# Replacements in a helical minibinder against a rice SKP1-family protein

The binder covered a largely helical surface of an Oryza SKP1 component dimerisation domain-containing protein. Hydrophobic side chains made up much of this patch, with glutamine and arginine among them.

Target sequence: MAAAAEVPMVKLRGGDGVEFSVQARRLAELAPGFRWDLRAIESGDIYDIVQDYRMAVKRFKNATGVMLALRVQIVQAIFAARVQDLHTLGHLTRAAIGLDMKDLIDDCYKRMLEDHQMGPQEVQQFLQNVPGHL

Starting sequence of the 71-residue minibinder: MTEDEFKRYLRSRFVSLSNLNFDTYMEGKISEEERIKIARKLSMLFNMISASIGLKEVERELNKIQRILLA

Folding the sequences together gives this model.
């Protein structure tokens, strides 16, 4: 069982300036060919949310039956468990925009409008003021 | 730990094990039939979390799934 000790890791630095380690395989799946700016990801916590969301959407793309239900439940669980406040949602939205993850952007906007009762002008103003990219 | 905190924890476990189930299948370590069986269990456990029904039992069942997938 020596394979467990060989999971390759990469150190990244988030927009908050703090280093975190990620599995190289997961990073390559997210950003093949280094197509995106890692500074759009504020922290390791935001990175983990992005990866869980991406895996749910991509891996269950053509899902039916129980797998479709599970995909929906995974997305619901990610937001219910990890996106508890508006500031986390803001950082997640900026990461989604920087990574051009259109489905995640749409889900984040829906949460701002529906769960936080923000109008479109409030959303735009809020996203301009989210800390972490100074 | 409050009930809300415990539910968030269980939802996080649910996400992690759903990903592990997929990875374990893609590595060839479980069959498609077993992948689907575990997915059905995970879906049921998520519904129990949402309904606040049997949360300690949910945690025990998630632990069982983890042991199966890491075996």

In the starting model, the binder's first helix lay across the target's Leu70, Ile74, Ala77 and Ala80 and reached Arg59. Its second helix met the target's Val66, Met67 and Gln73. All structures and binding effects here were computed and would need confirmation by experiment.

Each mutant was built on the best design so far, the incumbent, and compared with it. Replacements always refer to the binder.

## M26A

M26A was predicted to be helpful and became the incumbent. Neither methionine nor alanine at this first-helix position made steady contact with the target. Elsewhere, the binder's Asn19 gained a hydrogen bond to the target's Arg59, so the benefit may have been indirect.

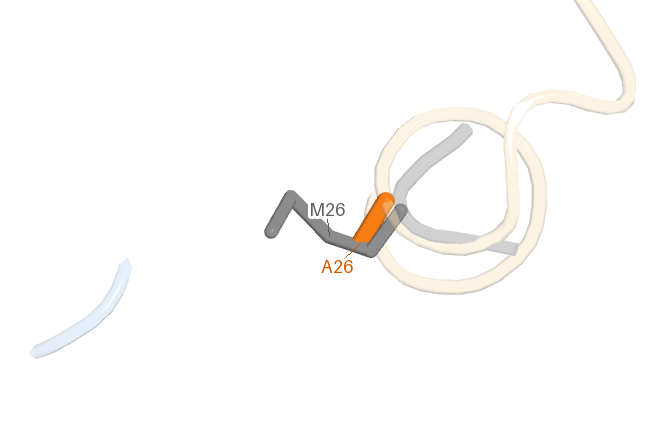
M26A is shown with no target residue near enough to draw; in the close-ups, the old side chain is gray, the new one orange and target residues blue. Each close-up shows one of several predicted models, with close polar atoms joined by dashes; only those that persist from model to model count as bonds in the text.

## N19A+I36Y

The calculation strongly disfavored N19A+I36Y and gave it no reliable binding pose. In the incumbent, Asn19 hydrogen-bonded to the target's Arg59, and Ile36, on the second helix, rested against the target's Met67. Alanine removed a polar group while tyrosine added bulk, and this mutant could not separate the two effects.

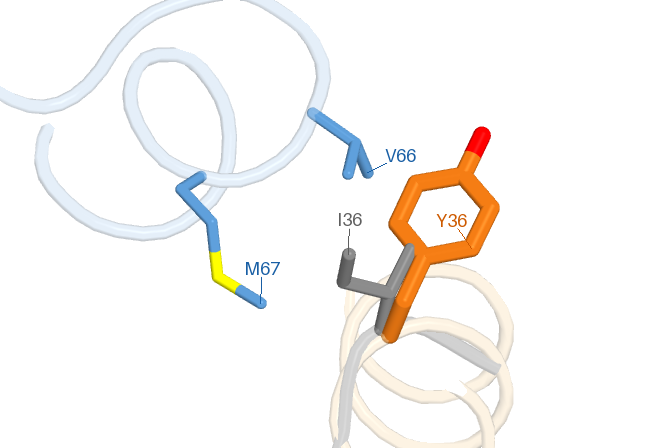
I36Y, overlaid on the incumbent's pose, is shown beside the target's Val66 and Met67.

## F22H

F22H was predicted to be highly deleterious, leaving the binder's placement uncertain. Phe22, on the first helix, had lain against the target's Arg59. Histidine kept a flat ring but made it smaller and more polar, which apparently did not suit the surroundings in this incumbent.

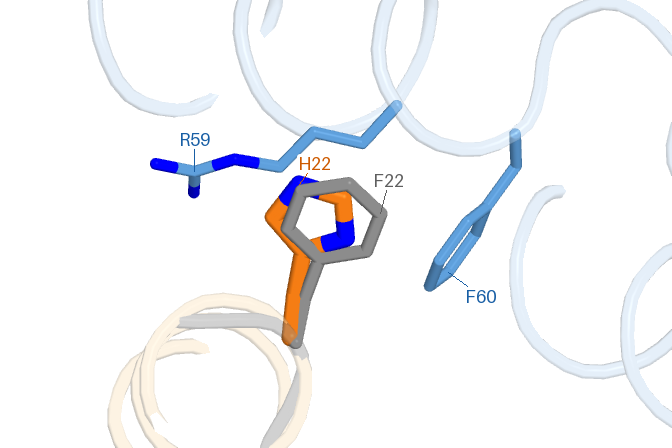
F22H, overlaid on the incumbent's pose, is shown with the target's Arg59 and Phe60.

## S43L

A strongly harmful effect was predicted for S43L. Ser43, on the second helix, had hydrogen-bonded to the target's Gln73 through both side chain and backbone. The mutant had no dependable pose, perhaps because leucine lacked the hydroxyl and needed more room where the chains came close.

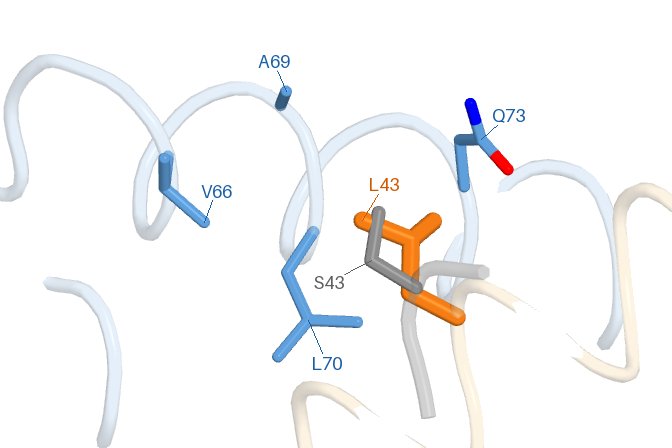
S43L is shown among the target's Val66, Ala69, Leu70 and Gln73.

## S43D

S43D was heavily disfavored by the calculation, which could not place it with confidence. Aspartate can accept hydrogen bonds but normally cannot donate one as serine does. It would also have brought a charge near the target's hydrophobic Val66 and Leu70, so polarity alone seemed insufficient beside Gln73.

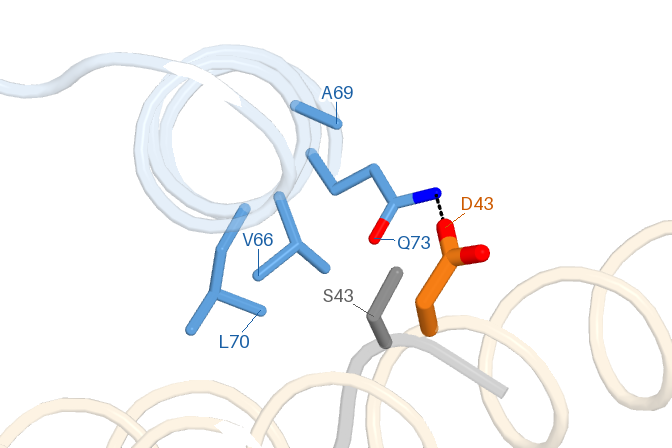
The target's Val66, Ala69, Leu70 and Gln73 surround S43D.

## D23N

D23N was predicted to be very harmful, and no trustworthy complex emerged. The binder's Asp23, on the first helix, had formed a salt bridge with the target's Arg59. Asparagine has nearly the same shape without the charge, which suggested that the charge itself mattered.

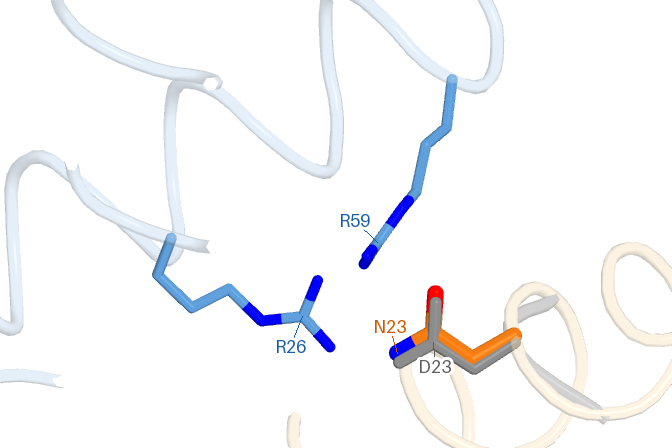
D23N, overlaid on the incumbent's pose, is shown with the target's Arg26 and Arg59.

## F22H+I36Y

The pair F22H+I36Y was predicted to be severely deleterious. It altered the residues lying against the target's Arg59 and Met67, respectively, and left the pose unresolved. F22H had already fared badly alone on this incumbent, and adding the tyrosine brought no rescue.

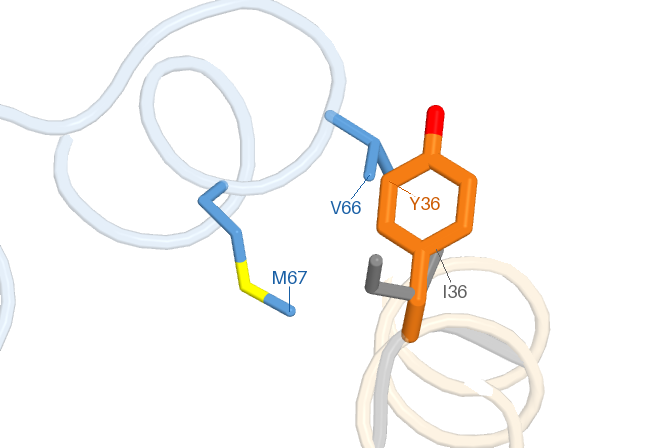
I36Y from this pair is overlaid on the incumbent's pose near the target's Val66 and Met67.

## N47S

The calculation strongly disfavored N47S, finding no convincing pose. Asn47, one helical turn beyond Ser43 in the binder, had also hydrogen-bonded to the target's Gln73. Serine was still polar, but may have been too short to reach that partner.

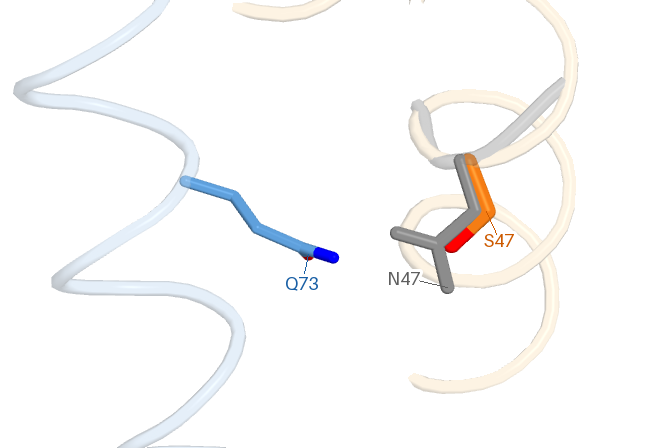
N47S, overlaid on the incumbent's pose, is shown with the target's Gln73.

## R11Y+F22R

R11Y+F22R was predicted to be highly harmful and could not be positioned reliably. On the first helix, Arg11 had covered the target's Ala77 and Ala80, while Phe22 met Arg59. A new arginine at position 22 might have repelled that positively charged target residue, though the pair did not isolate the cause.

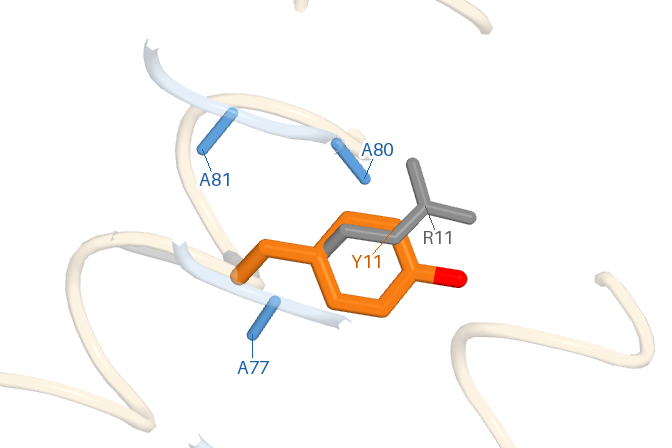
R11Y, overlaid on the incumbent's pose, is shown by the target's Ala77, Ala80 and Ala81.

## R35L+S43T

R35L+S43T was predicted to be neutral, so the M26A design remained the incumbent. Leu35, on the second helix, touched the target's Met67 as arginine had, suggesting that this contact needed no charge. Thr43 kept the backbone hydrogen bond to the target's Gln73 and traded the side-chain bond for packing against Leu70 and Gln73. The binder's Ser18 also gained contact with Leu70.

Threonine was the only replacement at position 43 to retain a pose, albeit alongside R35L. Because its side-chain hydrogen bond was absent, a compact, uncharged shape may have counted for more than that bond.

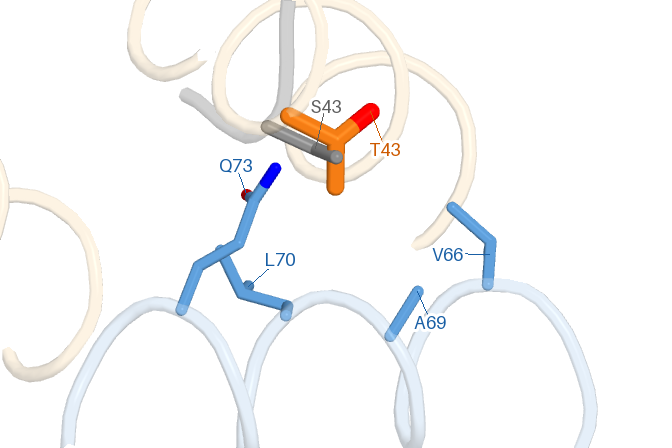
S43T is shown against the target's Val66, Ala69, Leu70 and Gln73.

## S43G

For S43G, the prediction was strongly deleterious, with no credible pose. Glycine left no side chain to bond with or pack against the target's Gln73, and it tends to destabilize helices. Either could explain why smallness alone was not enough at this position.

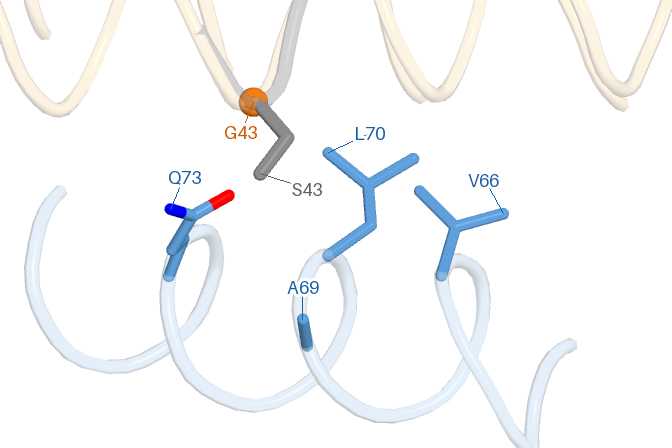
S43G, overlaid on the incumbent's pose, is shown near the target's Val66, Ala69, Leu70 and Gln73.

## R11Y

On its own, R11Y was predicted to be beneficial, and M26A+R11Y became the incumbent. Tyr11 covered the target's Ala77 and Ala80, as arginine had, and the binder's Phe46 gained contact with the target's Gln76. Alanines leave a shallow, nonpolar surface that plausibly suited a flat ring better than a flexible, charged chain. The result also pointed to F22R as the likely liability in the earlier pair.

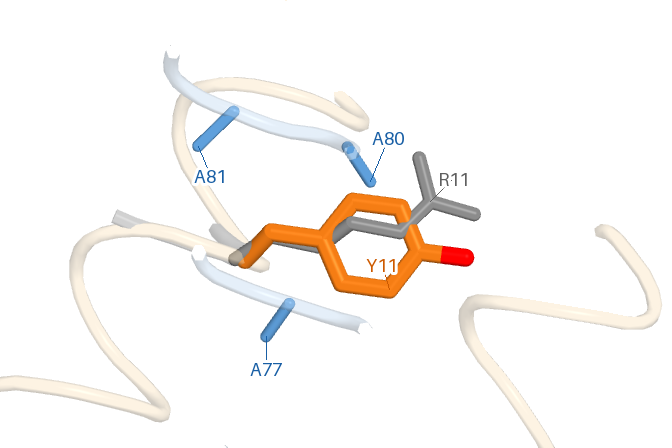
R11Y is shown over the target's Ala77, Ala80 and Ala81.

## I36Y

I36Y alone was sharply disfavored by the calculation and yielded no reliable pose. In this incumbent, Ile36 only grazed the target's Val66 and Met67, so lost contact hardly explained so large an effect. The bigger, rigid tyrosine may have crowded the interface or disturbed the binder's own helices.

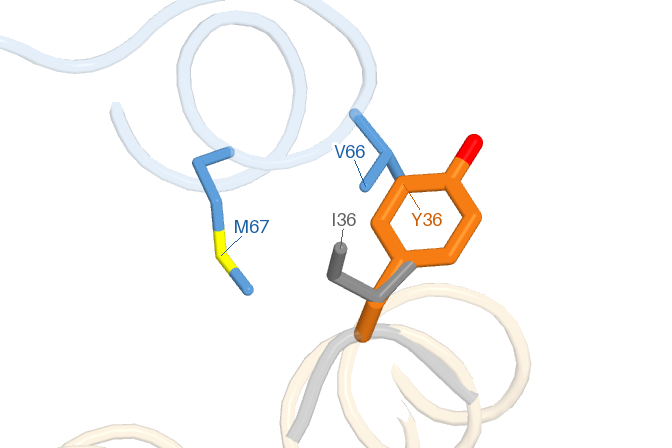
I36Y alone is overlaid on the incumbent's pose beside the target's Val66 and Met67.

## R35K+I36Y

R35K+I36Y was predicted to be very harmful. The pose shifted, and neither new residue held steady contact with the target, whereas Arg35 had rested on Met67 and Ile36 had brushed Val66 and Met67. The binder's Val15 lost the target's Ala77, Ala39 lost Met67, and Ser43 lost its backbone hydrogen bond to Gln73. Tyr36 was the likelier cause given its effect alone, while the role of lysine remained unknown.

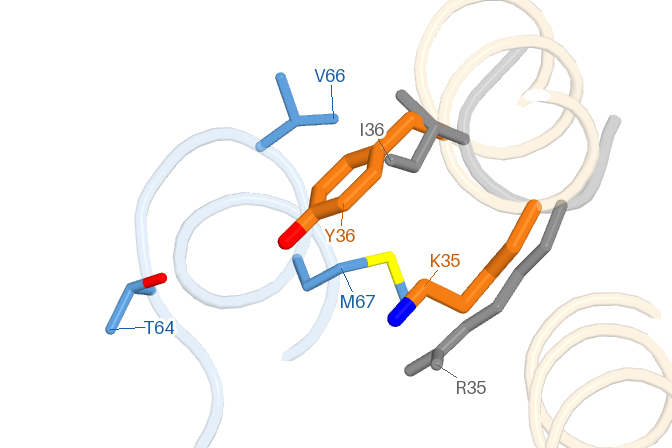
R35K and I36Y are shown with the target's Thr64, Val66 and Met67.

## S18A

S18A was predicted to be harmless but no improvement, and was not carried forward. Alanine at this first-helix position touched the target's Ile74 just as serine had. The hydroxyl therefore seemed dispensable against that hydrophobic side chain.

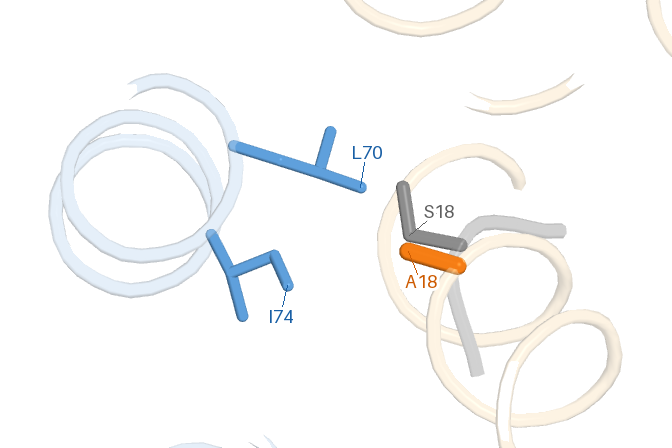
S18A is shown next to the target's Leu70 and Ile74.

## F14M

The calculation heavily disfavored F14M, leaving its binding pose in doubt. Phe14, on the first helix, had nestled among the target's Leu70, Gln73, Ile74 and Ala77 at the center of the patch. Methionine is also hydrophobic, but its narrow, flexible chain probably could not fill the space as the ring did.

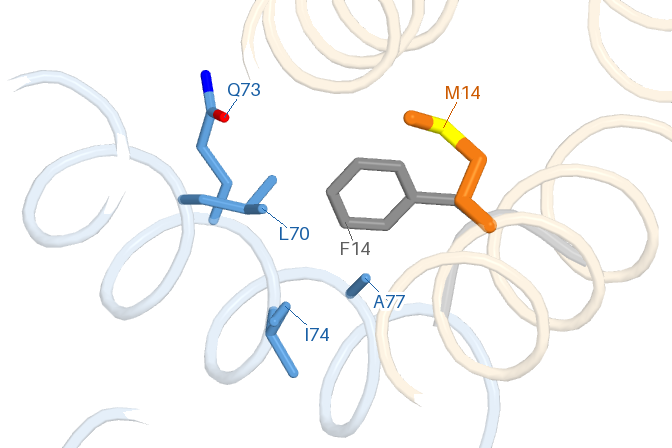
F14M, overlaid on the incumbent's pose, is shown among the target's Leu70, Gln73, Ile74 and Ala77.

## N19A+F22H

N19A+F22H was predicted to be helpful, and the incumbent took on both replacements. Ala19 gave up asparagine's hydrogen bond to the target's Arg59 but stayed in contact with it. His22 lay against Arg59 as phenylalanine had and added a hydrogen bond to its backbone.

This reversed the earlier result for F22H. Positions 19 and 22 sat about a helical turn apart, so trimming Asn19 may have let histidine settle into place. However, Tyr11 was also now present and N19A was never tried alone, so neither replacement could take sole credit.

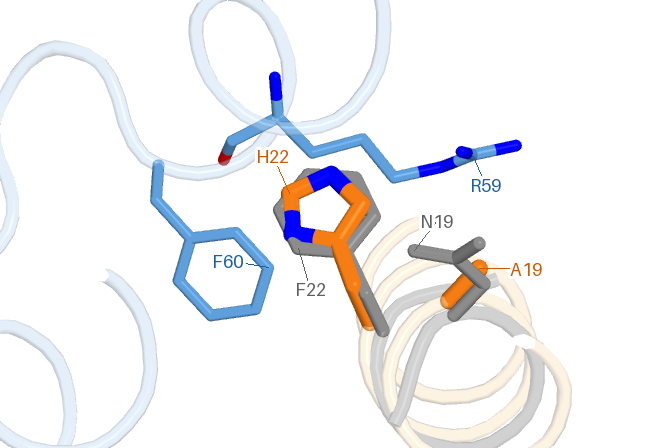
N19A and F22H are shown with the target's Arg59 and Phe60.

## A19F

A19F was predicted to be neutral, leaving Ala19 in the incumbent. Alanine had touched only the target's Arg59, whereas phenylalanine also reached Asp52, Met55, Ala56, Phe60 and Ile74. There was evidently room for a ring, but the contacts did not explain why broader packing brought no gain.

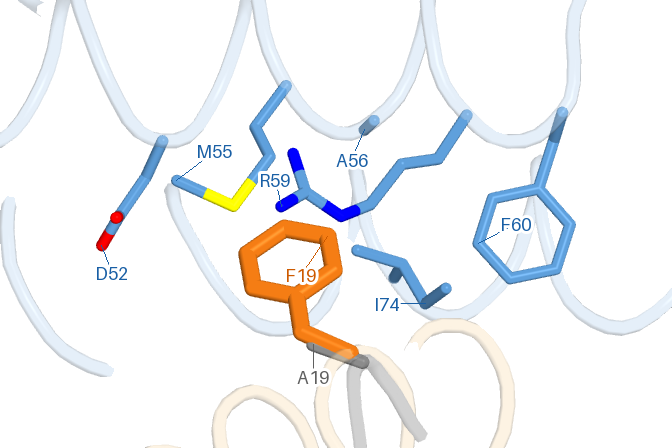
A19F is shown among the target's Asp52, Met55, Ala56, Arg59, Phe60 and Ile74.

## H22S

H22S was predicted to be strongly deleterious. Histidine had packed against the target's Arg59 and bonded to its backbone, but the mutant adopted a different pose, with Ser22 against the target's Gln128. Serine probably lacked the reach and flat surface needed to hold the original arrangement.

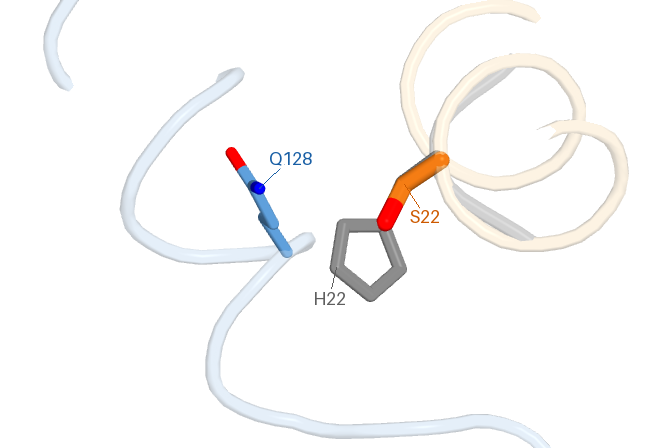
H22S is shown near the target's Gln128, with the incumbent overlaid on the mutant's pose.

## R11Y+N19A+F22H+M26A

The best design overall carried R11Y+N19A+F22H+M26A. It was very strongly favored over the starting design by the calculation, and its interface was predicted with confidence.

Its sequence was: MTEDEFKRYLYSRFVSLSALNHDTYAEGKISEEERIKIARKLSMLFNMISASIGLKEVERELNKIQRILLA

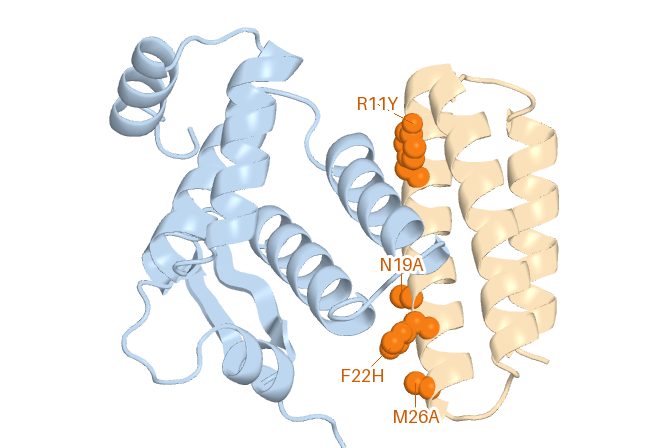
The whole complex is shown with the target in pale blue, the binder in pale orange and the side chains of R11Y+N19A+F22H+M26A as orange spheres.

## What the predictions favored on this target

The predictions favored aromatic rings over the target's hydrophobic center, with the binder's Phe14 among Leu70, Ile74 and Ala77 and Tyr11 across Ala77 and Ala80. The binder's Val15 and Phe46 added packing, although neither was varied.

Around the target's Arg59, they favored a negative charge at binder position 23 and a ring at 22. Histidine served there only in designs with Tyr11 and without Asn19, while position 19 accepted either alanine or phenylalanine beside it. The target's Gln73 was best met by Asn47 and a compact, uncharged side chain at 43, either serine or, alongside Leu35, threonine. Position 18 tolerated serine or alanine, and alanine was preferred to methionine at 26, away from direct contact.

The predictions argued against methionine at 14, serine at 22 or 47, asparagine at 23, tyrosine at 36, and leucine, aspartate or glycine at 43. Arginine at 22 was also suspect, though it was tried only in a pair.